Mutational analysis of a nanobody designed against a Microbacterium DUF3562 domain-containing protein

Target, DUF3562 domain-containing protein: MTHDNSDDGDALEQVVVRLTGRFPDLAVDTVRTTVTEVYASFADAHVRDFLPVLVENEAKKQLKSLAR

Starting nanobody (the binder, numbered sequentially along its chain): QVQLVESGGGLVQAGGSLRLSCAASGNILSINYMGWYRQTPGSQRELVATIIYLDDGEAGNTNYVDSVKGRFTISGDNAKNTVYLQMSSLKPEDTAVYYCNLGARLRGSRRPSEYWGQGTQVTVSS

Computed backbone of the complex, before any changes:
């Protein structure tokens, strides 16, 4: 196992918290769903050491397109 | 849909230098990261260097495997979807096939995907 799932879970929750604050007009569930889906898209990628940064950056891009 | 074209590999004496280039083409909406991995026969592909692209294409963090720190430099030109690896002070242990690696979201897709080049051979003679 190349990743410890408990470490990923903690880091992803921090991403959700930060992005919820960044996008106060979006529902928390929308933010969480976006973060979770982006994480899933990277789960099989070789770039595992940077997952929280990549997830936050991509989720932020997608949430920006949703916010008005 | 995505093509990665590596160049710059070859044979070099120990202590020498090479510069690898990788250009990504296709229906790319945004790039999440680009990087280089290397592989020797019988081993798993291992990280060499990665550059992470921030929102709006701002320069992001770079990361290197310890064995190449101070000798290799990754850089990118996000406007050209291109990543470079400047390799200096090459050692025989750097001999490998080097693969370009791309994480990107394509136009019309909600999810990013990972893409790989065909690989370019780097051979460092003693």
């Amino acid at each position: 196992m190349t990743h410890d799932n408990s470490d990923d879970g903690d880091a992803l929750e921090q991403v959700v918290v930060r992005l919820t604050g960044r996008f106060p007009d979006l529902a928390v569930d929308t933010v969480r769903t976006t973060v979770t889906e982006v994480y899933a898209s990277f789960a099989d990628a070789h770039v595992r050491d940077f997952l929280p940064v990549l997830v936050e950056n991509e989720a932020k891009k997608q949430l920006k397109s949703l916010a008005r | 849909q995505v093509q990665l074209v590596e160049s710059g590999g070859g044979l070099v004496q120990a202590g020498g230098s090479l510069r690898l280039s990788c250009a990504a083409s296709g229906n790319i909406l945004s790039i999440n990261y680009m990087g280089w991995y290397r592989q020797t026969p019988g081993s798993q592909r291992e990280l060499v260097a990665t550059i992470i692209y921030l929102d709006d294409g701002e320069a992001g963090n770079t990361n290197y495997v310890d064995s190449v720190k101070g000798r290799f430099t990754i850089s990118g030109d996000n406007a050209k979807n291109t990543v470079y690896l400047q390799m200096s002070s090459l050692k025989p242990e750097d001999t490998a096939v080097y693969y370009c690696n791309l994480g990107a979201r394509l136009r019309g897709s909600r999810r990013p995907s990972e893409y790989w080049g065909q690989g370019t051979q780097v051979t460092v003679s003693s």

All structures and outcomes were computed rather than measured, with each effect taken from a comparison of scores for predicted interfaces.

1. The CDR3 mutation p.Glu114Tyr was strongly disfavored by the calculation relative to the starting design. Binder Glu114 had rested against target Ala45 and formed hydrogen bonds with both the backbone and the side chain of target His46, in a loop. With tyrosine, the nanobody could not be placed reliably on the target. Loss of the carboxylate's hydrogen bonds may have contributed, and the starting design remained the running best.

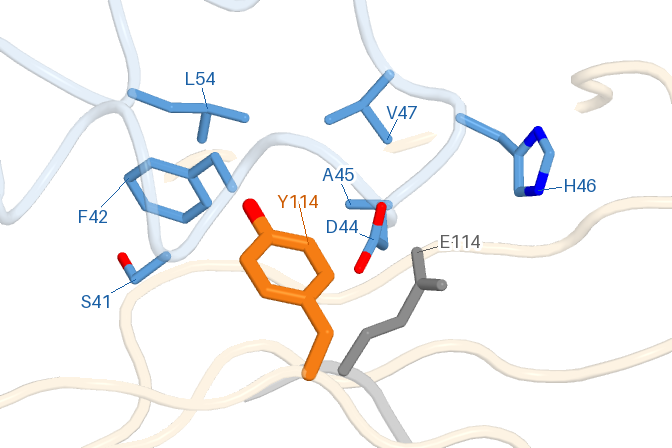
The site of p.Glu114Tyr, with the old side chain in gray, the new one in orange and target residues, including Phe42, Ala45 and His46, in blue. In every panel, a dashed line is a polar contact in that particular model; the text follows the consensus of the predictions, so the two can differ.

2. A variant combining p.Asp55Tyr in CDR2 with p.Glu114Trp in CDR3 was superior by the score and became the running best. Binder Asp55 had contacted target Lys61 and formed a salt bridge with Lys64, whereas tyrosine lay along Asn57, Lys60, Lys61 and Lys64 of that target helix. Binder Trp114 exchanged the glutamate's hydrogen bonds for one to the backbone of target Phe42 and nestled against target Phe42, His46, Val47 and Leu54. Elsewhere, binder Asn101 gained a hydrogen bond to target His46, binder Tyr33 traded target Phe42 for Phe50, and binder Ile52 lost contact with target Leu54. An indole, which offers a broad nonpolar face and a hydrogen bond donor, plausibly suited this largely hydrophobic patch, although neither mutation could be credited alone.

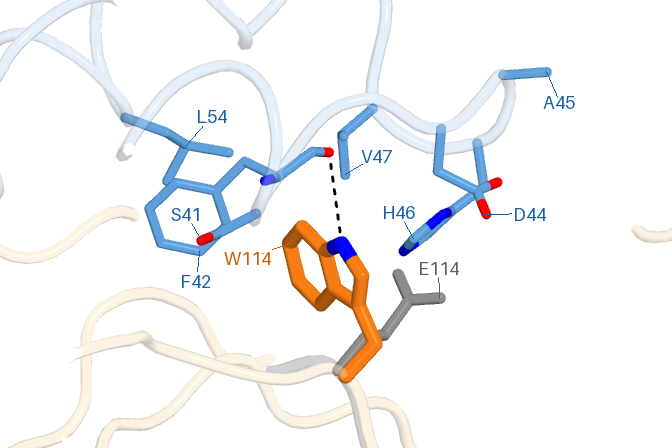
The site of p.Glu114Trp, with target residues including Phe42, His46, Val47 and Leu54.

3. With p.Tyr53Asn in CDR2, the design was inferior by the score to the running best. Binder Tyr53 had used its backbone to hydrogen-bond with target Asn57, whereas asparagine only grazed that residue. Because the bond came from the main chain, the tyrosine side chain may have helped indirectly by holding the loop in position.

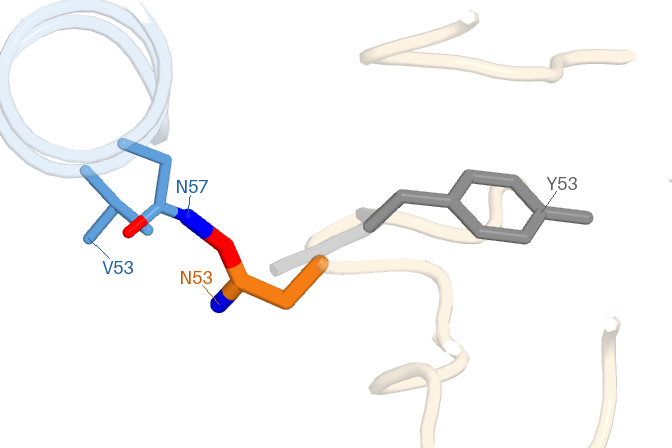
The p.Tyr53Asn mutation beside target Val53 and Asn57.

4. The pair p.Ile52Asn in CDR2 and p.Arg110Thr in CDR3 was far inferior by the score. In the running best, binder Ile52 lay against target Phe50, and the backbone of binder Arg110 was hydrogen-bonded to target Gln62. No dependable arrangement was predicted for the variant. A polar amide would be a poor substitute for isoleucine next to a phenyl ring, but its effect could not be separated from that of removing the arginine.

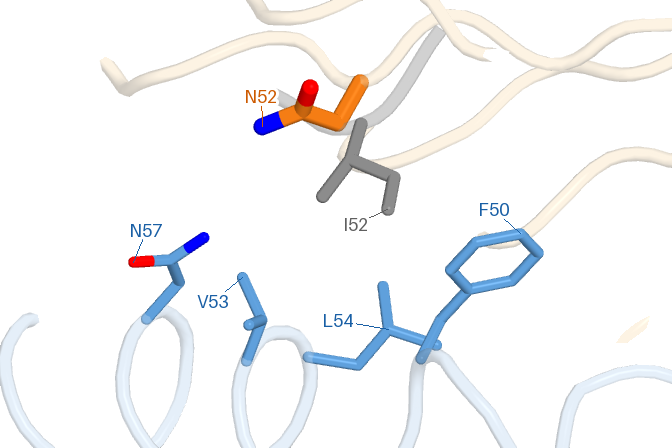
The p.Ile52Asn mutation, overlaid on the earlier design's pose, with target Phe50, Val53, Leu54 and Asn57.

5. The calculation disfavored p.Thr50Ser in CDR2 combined with p.Arg110Asn in CDR3. Binder Thr50 had pressed against target Phe50, which serine, lacking the methyl group, scarcely reached. Binder Asn110 retained the backbone hydrogen bond to target Gln62. Thinner nonpolar coverage of Phe50 was thus the more visible change, although the loss of arginine's charge and length might also have mattered.

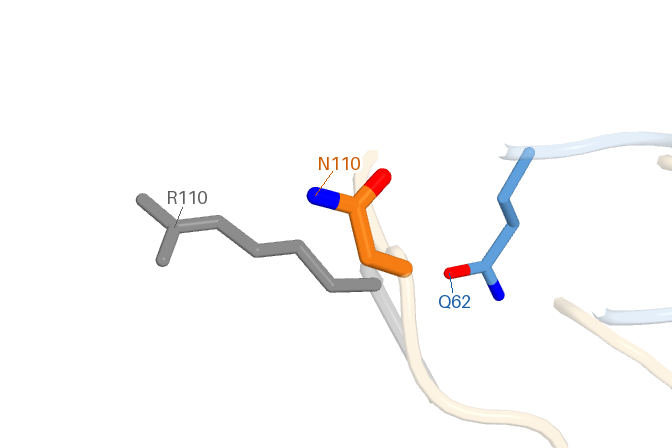
The p.Arg110Asn mutation beside target Gln62.

6. The CDR2 mutation p.Leu54Val was about level with the running best by the score and was not carried forward. Both leucine and valine at this binder position made only marginal contact with target Asn57. Shortening one aliphatic side chain to another apparently changed little that the target encountered.

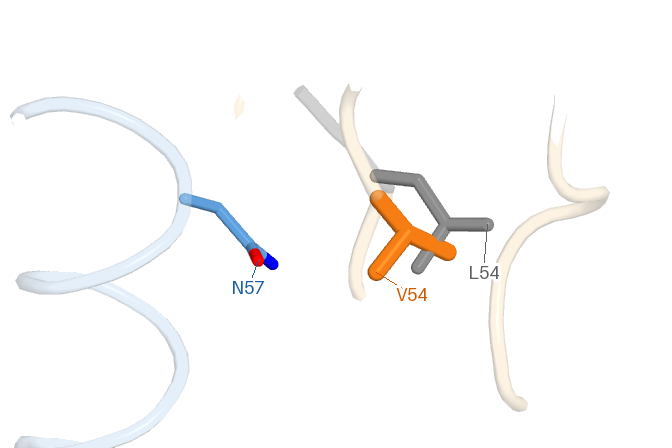
The binder mutation p.Leu54Val beside target Asn57.

7. Introducing p.Pro112Leu into CDR3 gave a variant that was far inferior by the score. Binder Pro112 had fitted against target Ser41, Phe42 and Glu58, all helical residues, and the leucine variant yielded no trustworthy model of the complex. Leucine preserved nonpolar character, so the result suggested a need for proline's compact shape or for the restraint its ring places on the backbone.

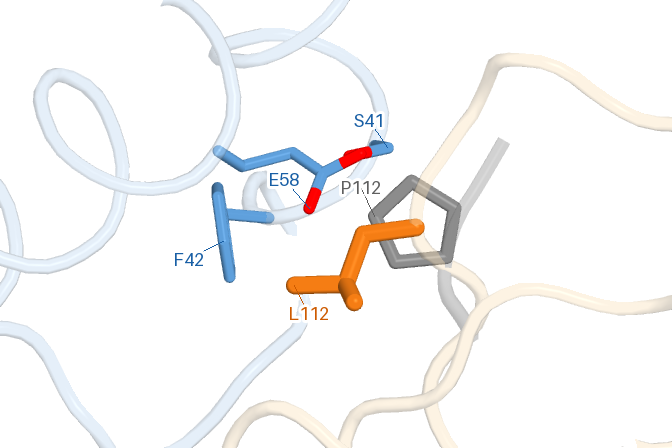
The site of p.Pro112Leu, with target Ser41, Phe42 and Glu58.

8. Together, the CDR2 mutations p.Tyr53Lys and p.Tyr55Arg were heavily disfavored by the calculation. Binder Tyr53 had supplied a backbone hydrogen bond to target Asn57, and binder Tyr55 had covered target Asn57, Lys60, Lys61 and Lys64. The position of the variant on the target was uncertain. Added positive charge near this lysine-rich helix could have been repulsive, though the share of each mutation was unresolved.

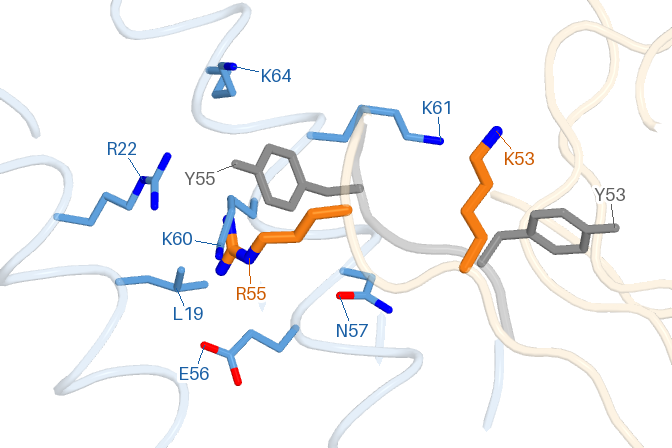
The p.Tyr55Arg and p.Tyr53Lys mutations, overlaid on the earlier design's pose, with target residues including Asn57, Lys60, Lys61 and Lys64.

9. The variant carrying p.Pro112Trp in CDR3 was inferior by the score, and by a wide margin. The proline's contacts with target Ser41, Phe42 and Glu58 gave way to a complex that could not be modelled with confidence. Although an aromatic ring might in principle pair with Phe42, tryptophan probably could not reproduce the close fit or loop geometry that proline provided.

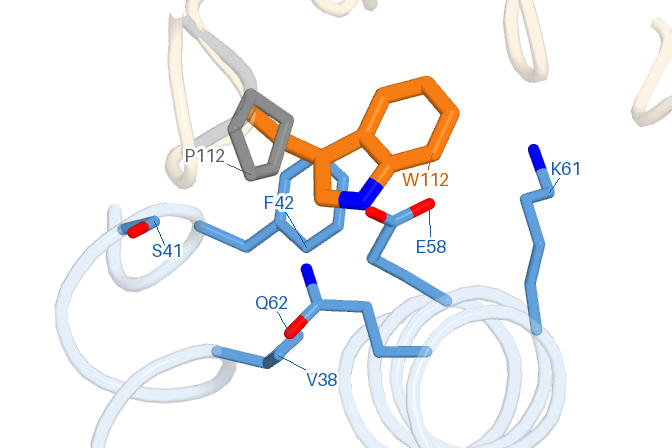
The p.Pro112Trp mutation, overlaid on the earlier design's pose, with target residues including Val38, Ser41, Phe42 and Glu58.

10. Combining p.Tyr55Ser in CDR2 with p.Arg105Tyr in CDR3 was strongly disfavored by the calculation. Binder Tyr55 had lain along the target's lysine-rich helix, and binder Arg105 had formed a salt bridge with target Glu58. The prediction settled on no reliable binding mode for the variant. Serine offered much less surface than tyrosine, and a neutral residue at position 105 could not sustain the ion pair, so either mutation or both could have been responsible.

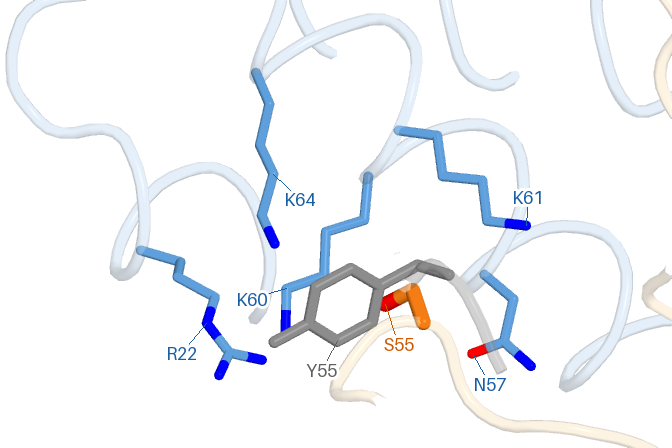
The site of p.Tyr55Ser, with target Arg22, Asn57, Lys60, Lys61 and Lys64.

11. The calculation neither clearly favored nor disfavored p.Tyr55Val in CDR2, and tyrosine was retained. Binder Val55 kept the contacts with target Asn57, Lys60 and Lys61 but did not extend to Lys64. This implied that neither an aromatic ring nor the Lys64 contact was essential. A smaller nonpolar group, perhaps resting on the aliphatic stems of the lysines, appeared sufficient.

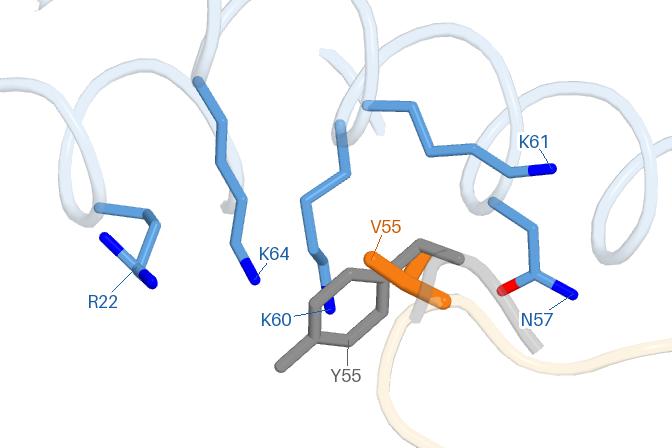
The site of p.Tyr55Val, with target Arg22, Asn57, Lys60, Lys61 and Lys64.

12. The CDR2 variant p.Tyr53Arg proved inferior by the score. Binder Arg53 preserved the backbone hydrogen bond to target Asn57, so the contacts did not explain the decline. Keeping that bond was evidently not enough to replace whatever the tyrosine side chain contributed.

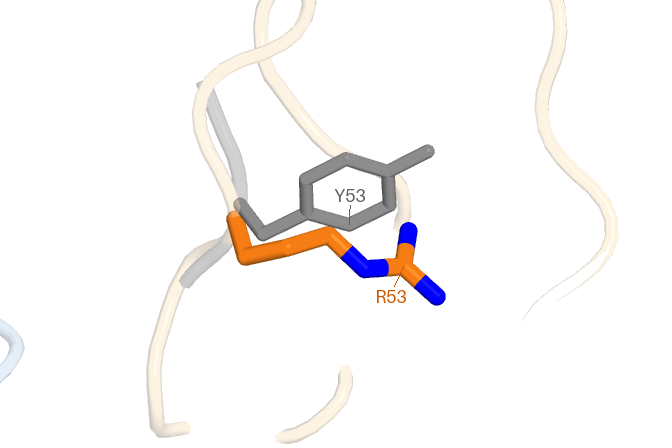
The site of p.Tyr53Arg, with no target residue near enough to be drawn.

13. The CDR3 mutation p.Arg111Leu was favored by the calculation and entered the running best. Binder Arg111 had contacted target Glu37 without forming a salt bridge. Leucine kept that contact and also settled against Val38 and Ser41 on the same target helix. A branched hydrophobic side chain seemed to fit this surface better than a long cationic one, despite the nearby acidic residue.

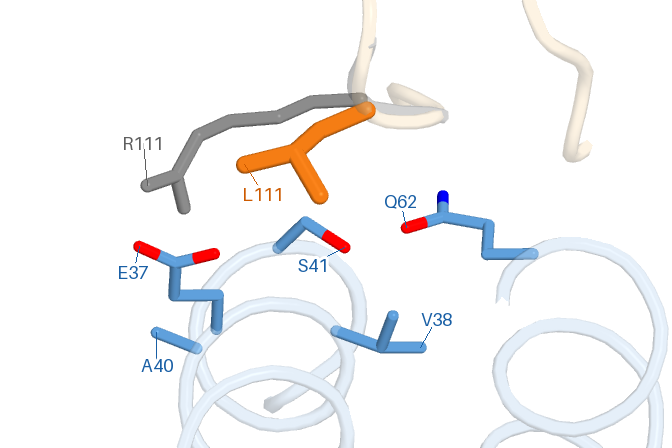
The site of p.Arg111Leu, with target residues including Glu37, Val38 and Ser41.

14. Against the updated running best, p.Tyr53Gly in CDR2 was disfavored by the calculation. The backbone hydrogen bond from binder position 53 to target Asn57 gave way to a glancing contact. Binder Tyr55 also lost its contact with Asn57, and binder Ser30 lost a hydrogen bond to target Lys61, while binder Ile52 regained target Leu54. These scattered changes were consistent with flexible glycine allowing CDR2 to shift along the helix.

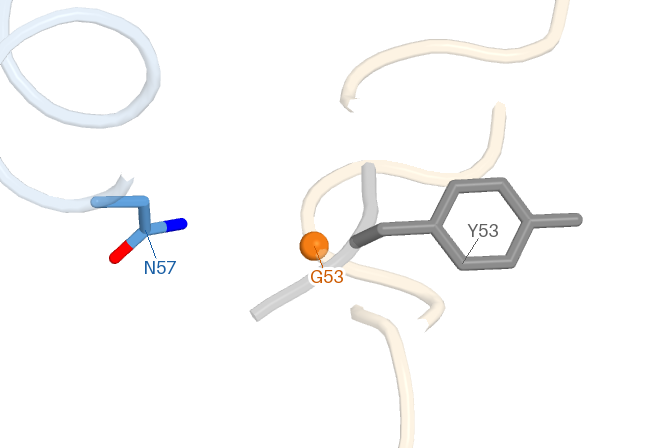
The p.Tyr53Gly mutation beside target Asn57.

15. The variant with p.Leu54Asn in CDR2 was superior by the score and replaced the running best. Like the leucine before it, binder Asn54 merely brushed target Asn57, leaving the gain unexplained by contacts. A polar side chain may have suited the loop's conformation or its exposure to solvent, but this remained conjecture.

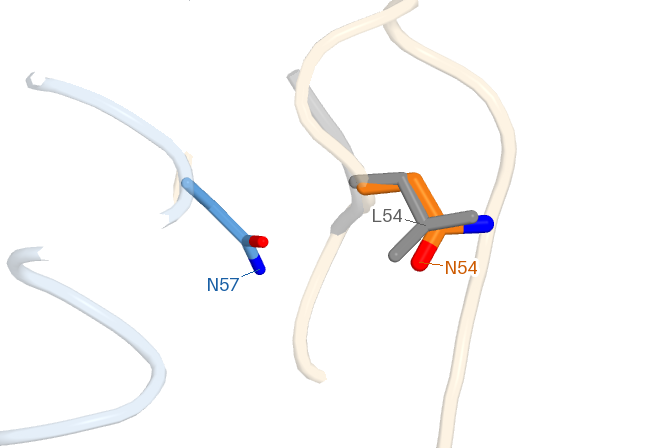
The binder mutation p.Leu54Asn beside target Asn57.

16. The calculation strongly disfavored p.Pro112Ala in CDR3. Binder Ala112 still touched target Phe42 but no longer met Ser41 or Glu58. The adjacent binder Leu111 lost target Val38, although binder Tyr55 picked up a contact with target Lys61. Since a smaller residue fared poorly, as the larger ones had, bulk alone could not account for the results at this position. Proline probably both filled the site and shaped the surrounding loop.

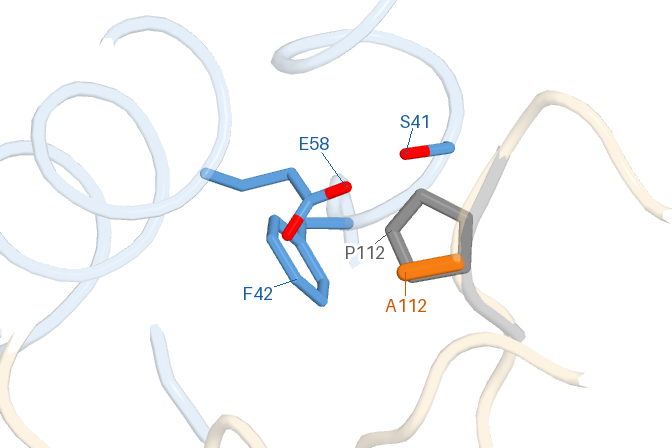
The site of p.Pro112Ala, with target Ser41, Phe42 and Glu58.

17. With p.Arg107Pro in CDR3, the design was far inferior by the score. Binder Arg107 had made no persistent contact with the target, yet the proline variant had no well-defined placement, so no lost contact at this position explained the result. Proline restricts backbone angles and removes an amide hydrogen, which may have distorted the loop that presented binder Arg105, Leu111 and Pro112.

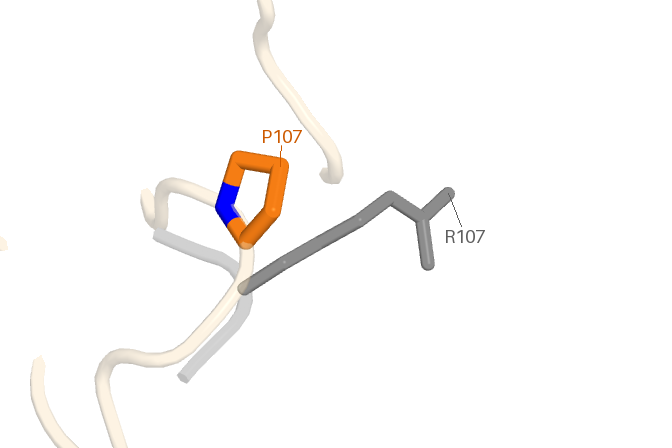
The site of p.Arg107Pro, with no target residue within drawing distance.

18. The CDR3 pair p.Asn101Ser and p.Trp114Tyr was heavily disfavored by the calculation. Binder Asn101 had hydrogen-bonded to target His46, whereas serine made no stable contact. Binder Tyr114 still lay against target Phe42 but lacked tryptophan's hydrogen bond to that residue's backbone and its contacts with target His46, Val47 and Leu54. Binder Tyr33 also lost target Phe50, while binder Ile52 gained target Leu54. Reduced engagement of the His46 loop was a likely cause, to which both mutations could have contributed.

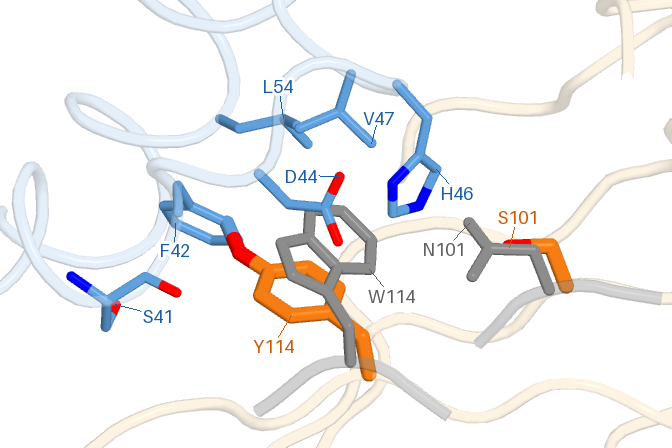
The p.Trp114Tyr and p.Asn101Ser mutations, with target residues including Phe42, His46, Val47 and Leu54.

The best design overall was variant 15, which carried p.Leu54Asn, p.Asp55Tyr, p.Arg111Leu and p.Glu114Trp. It was far superior by the score to the starting nanobody, and its interface was predicted with confidence.

Final sequence: QVQLVESGGGLVQAGGSLRLSCAASGNILSINYMGWYRQTPGSQRELVATIIYNYDGEAGNTNYVDSVKGRFTISGDNAKNTVYLQMSSLKPEDTAVYYCNLGARLRGSRLPSWYWGQGTQVTVSS

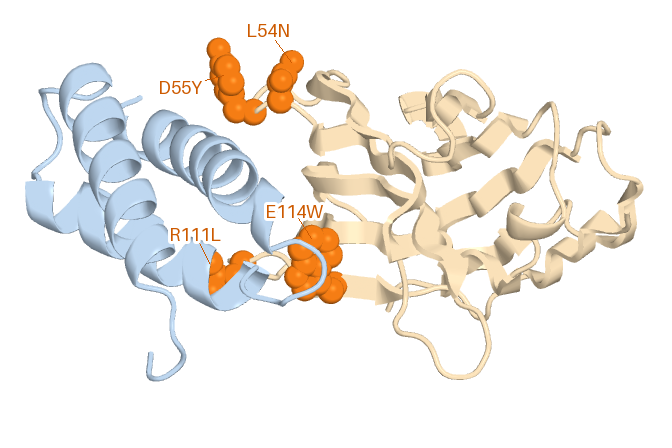
The whole final complex, with the target in pale blue, the binder in pale orange and the side chains that differ from the start as orange spheres.

Taken together, the predictions favored a binder that covered the target's nonpolar Phe42, Val47, Phe50 and Leu54. In CDR3, this meant proline at 112 and tryptophan at 114, although the latter was never tested alone, with hydrophobic leucine at 111 extending the interface to target Val38. Binder Tyr33, Leu47, Thr50, Ile52 and Asn63 surrounded target Phe50. Polar contacts completed the modelled interface: binder Tyr37 and Asn101 hydrogen-bonded to target His46, binder Asn32 and Arg105 engaged target Glu58, and binder Arg110 reached target Glu37 and Gln62. In CDR2, the predictions preferred tyrosine at 53 and asparagine at 54, and accepted either tyrosine or valine at 55.

The predictions argued against replacing binder Pro112 or Tyr53, placing proline at 107, or using tyrosine at 114. On the less certain evidence of paired mutations, they also disfavored smaller or more polar side chains against target Phe50, added positive charge facing the target's lysine-rich helix, and removal of binder Asn101, Arg105 or Arg110.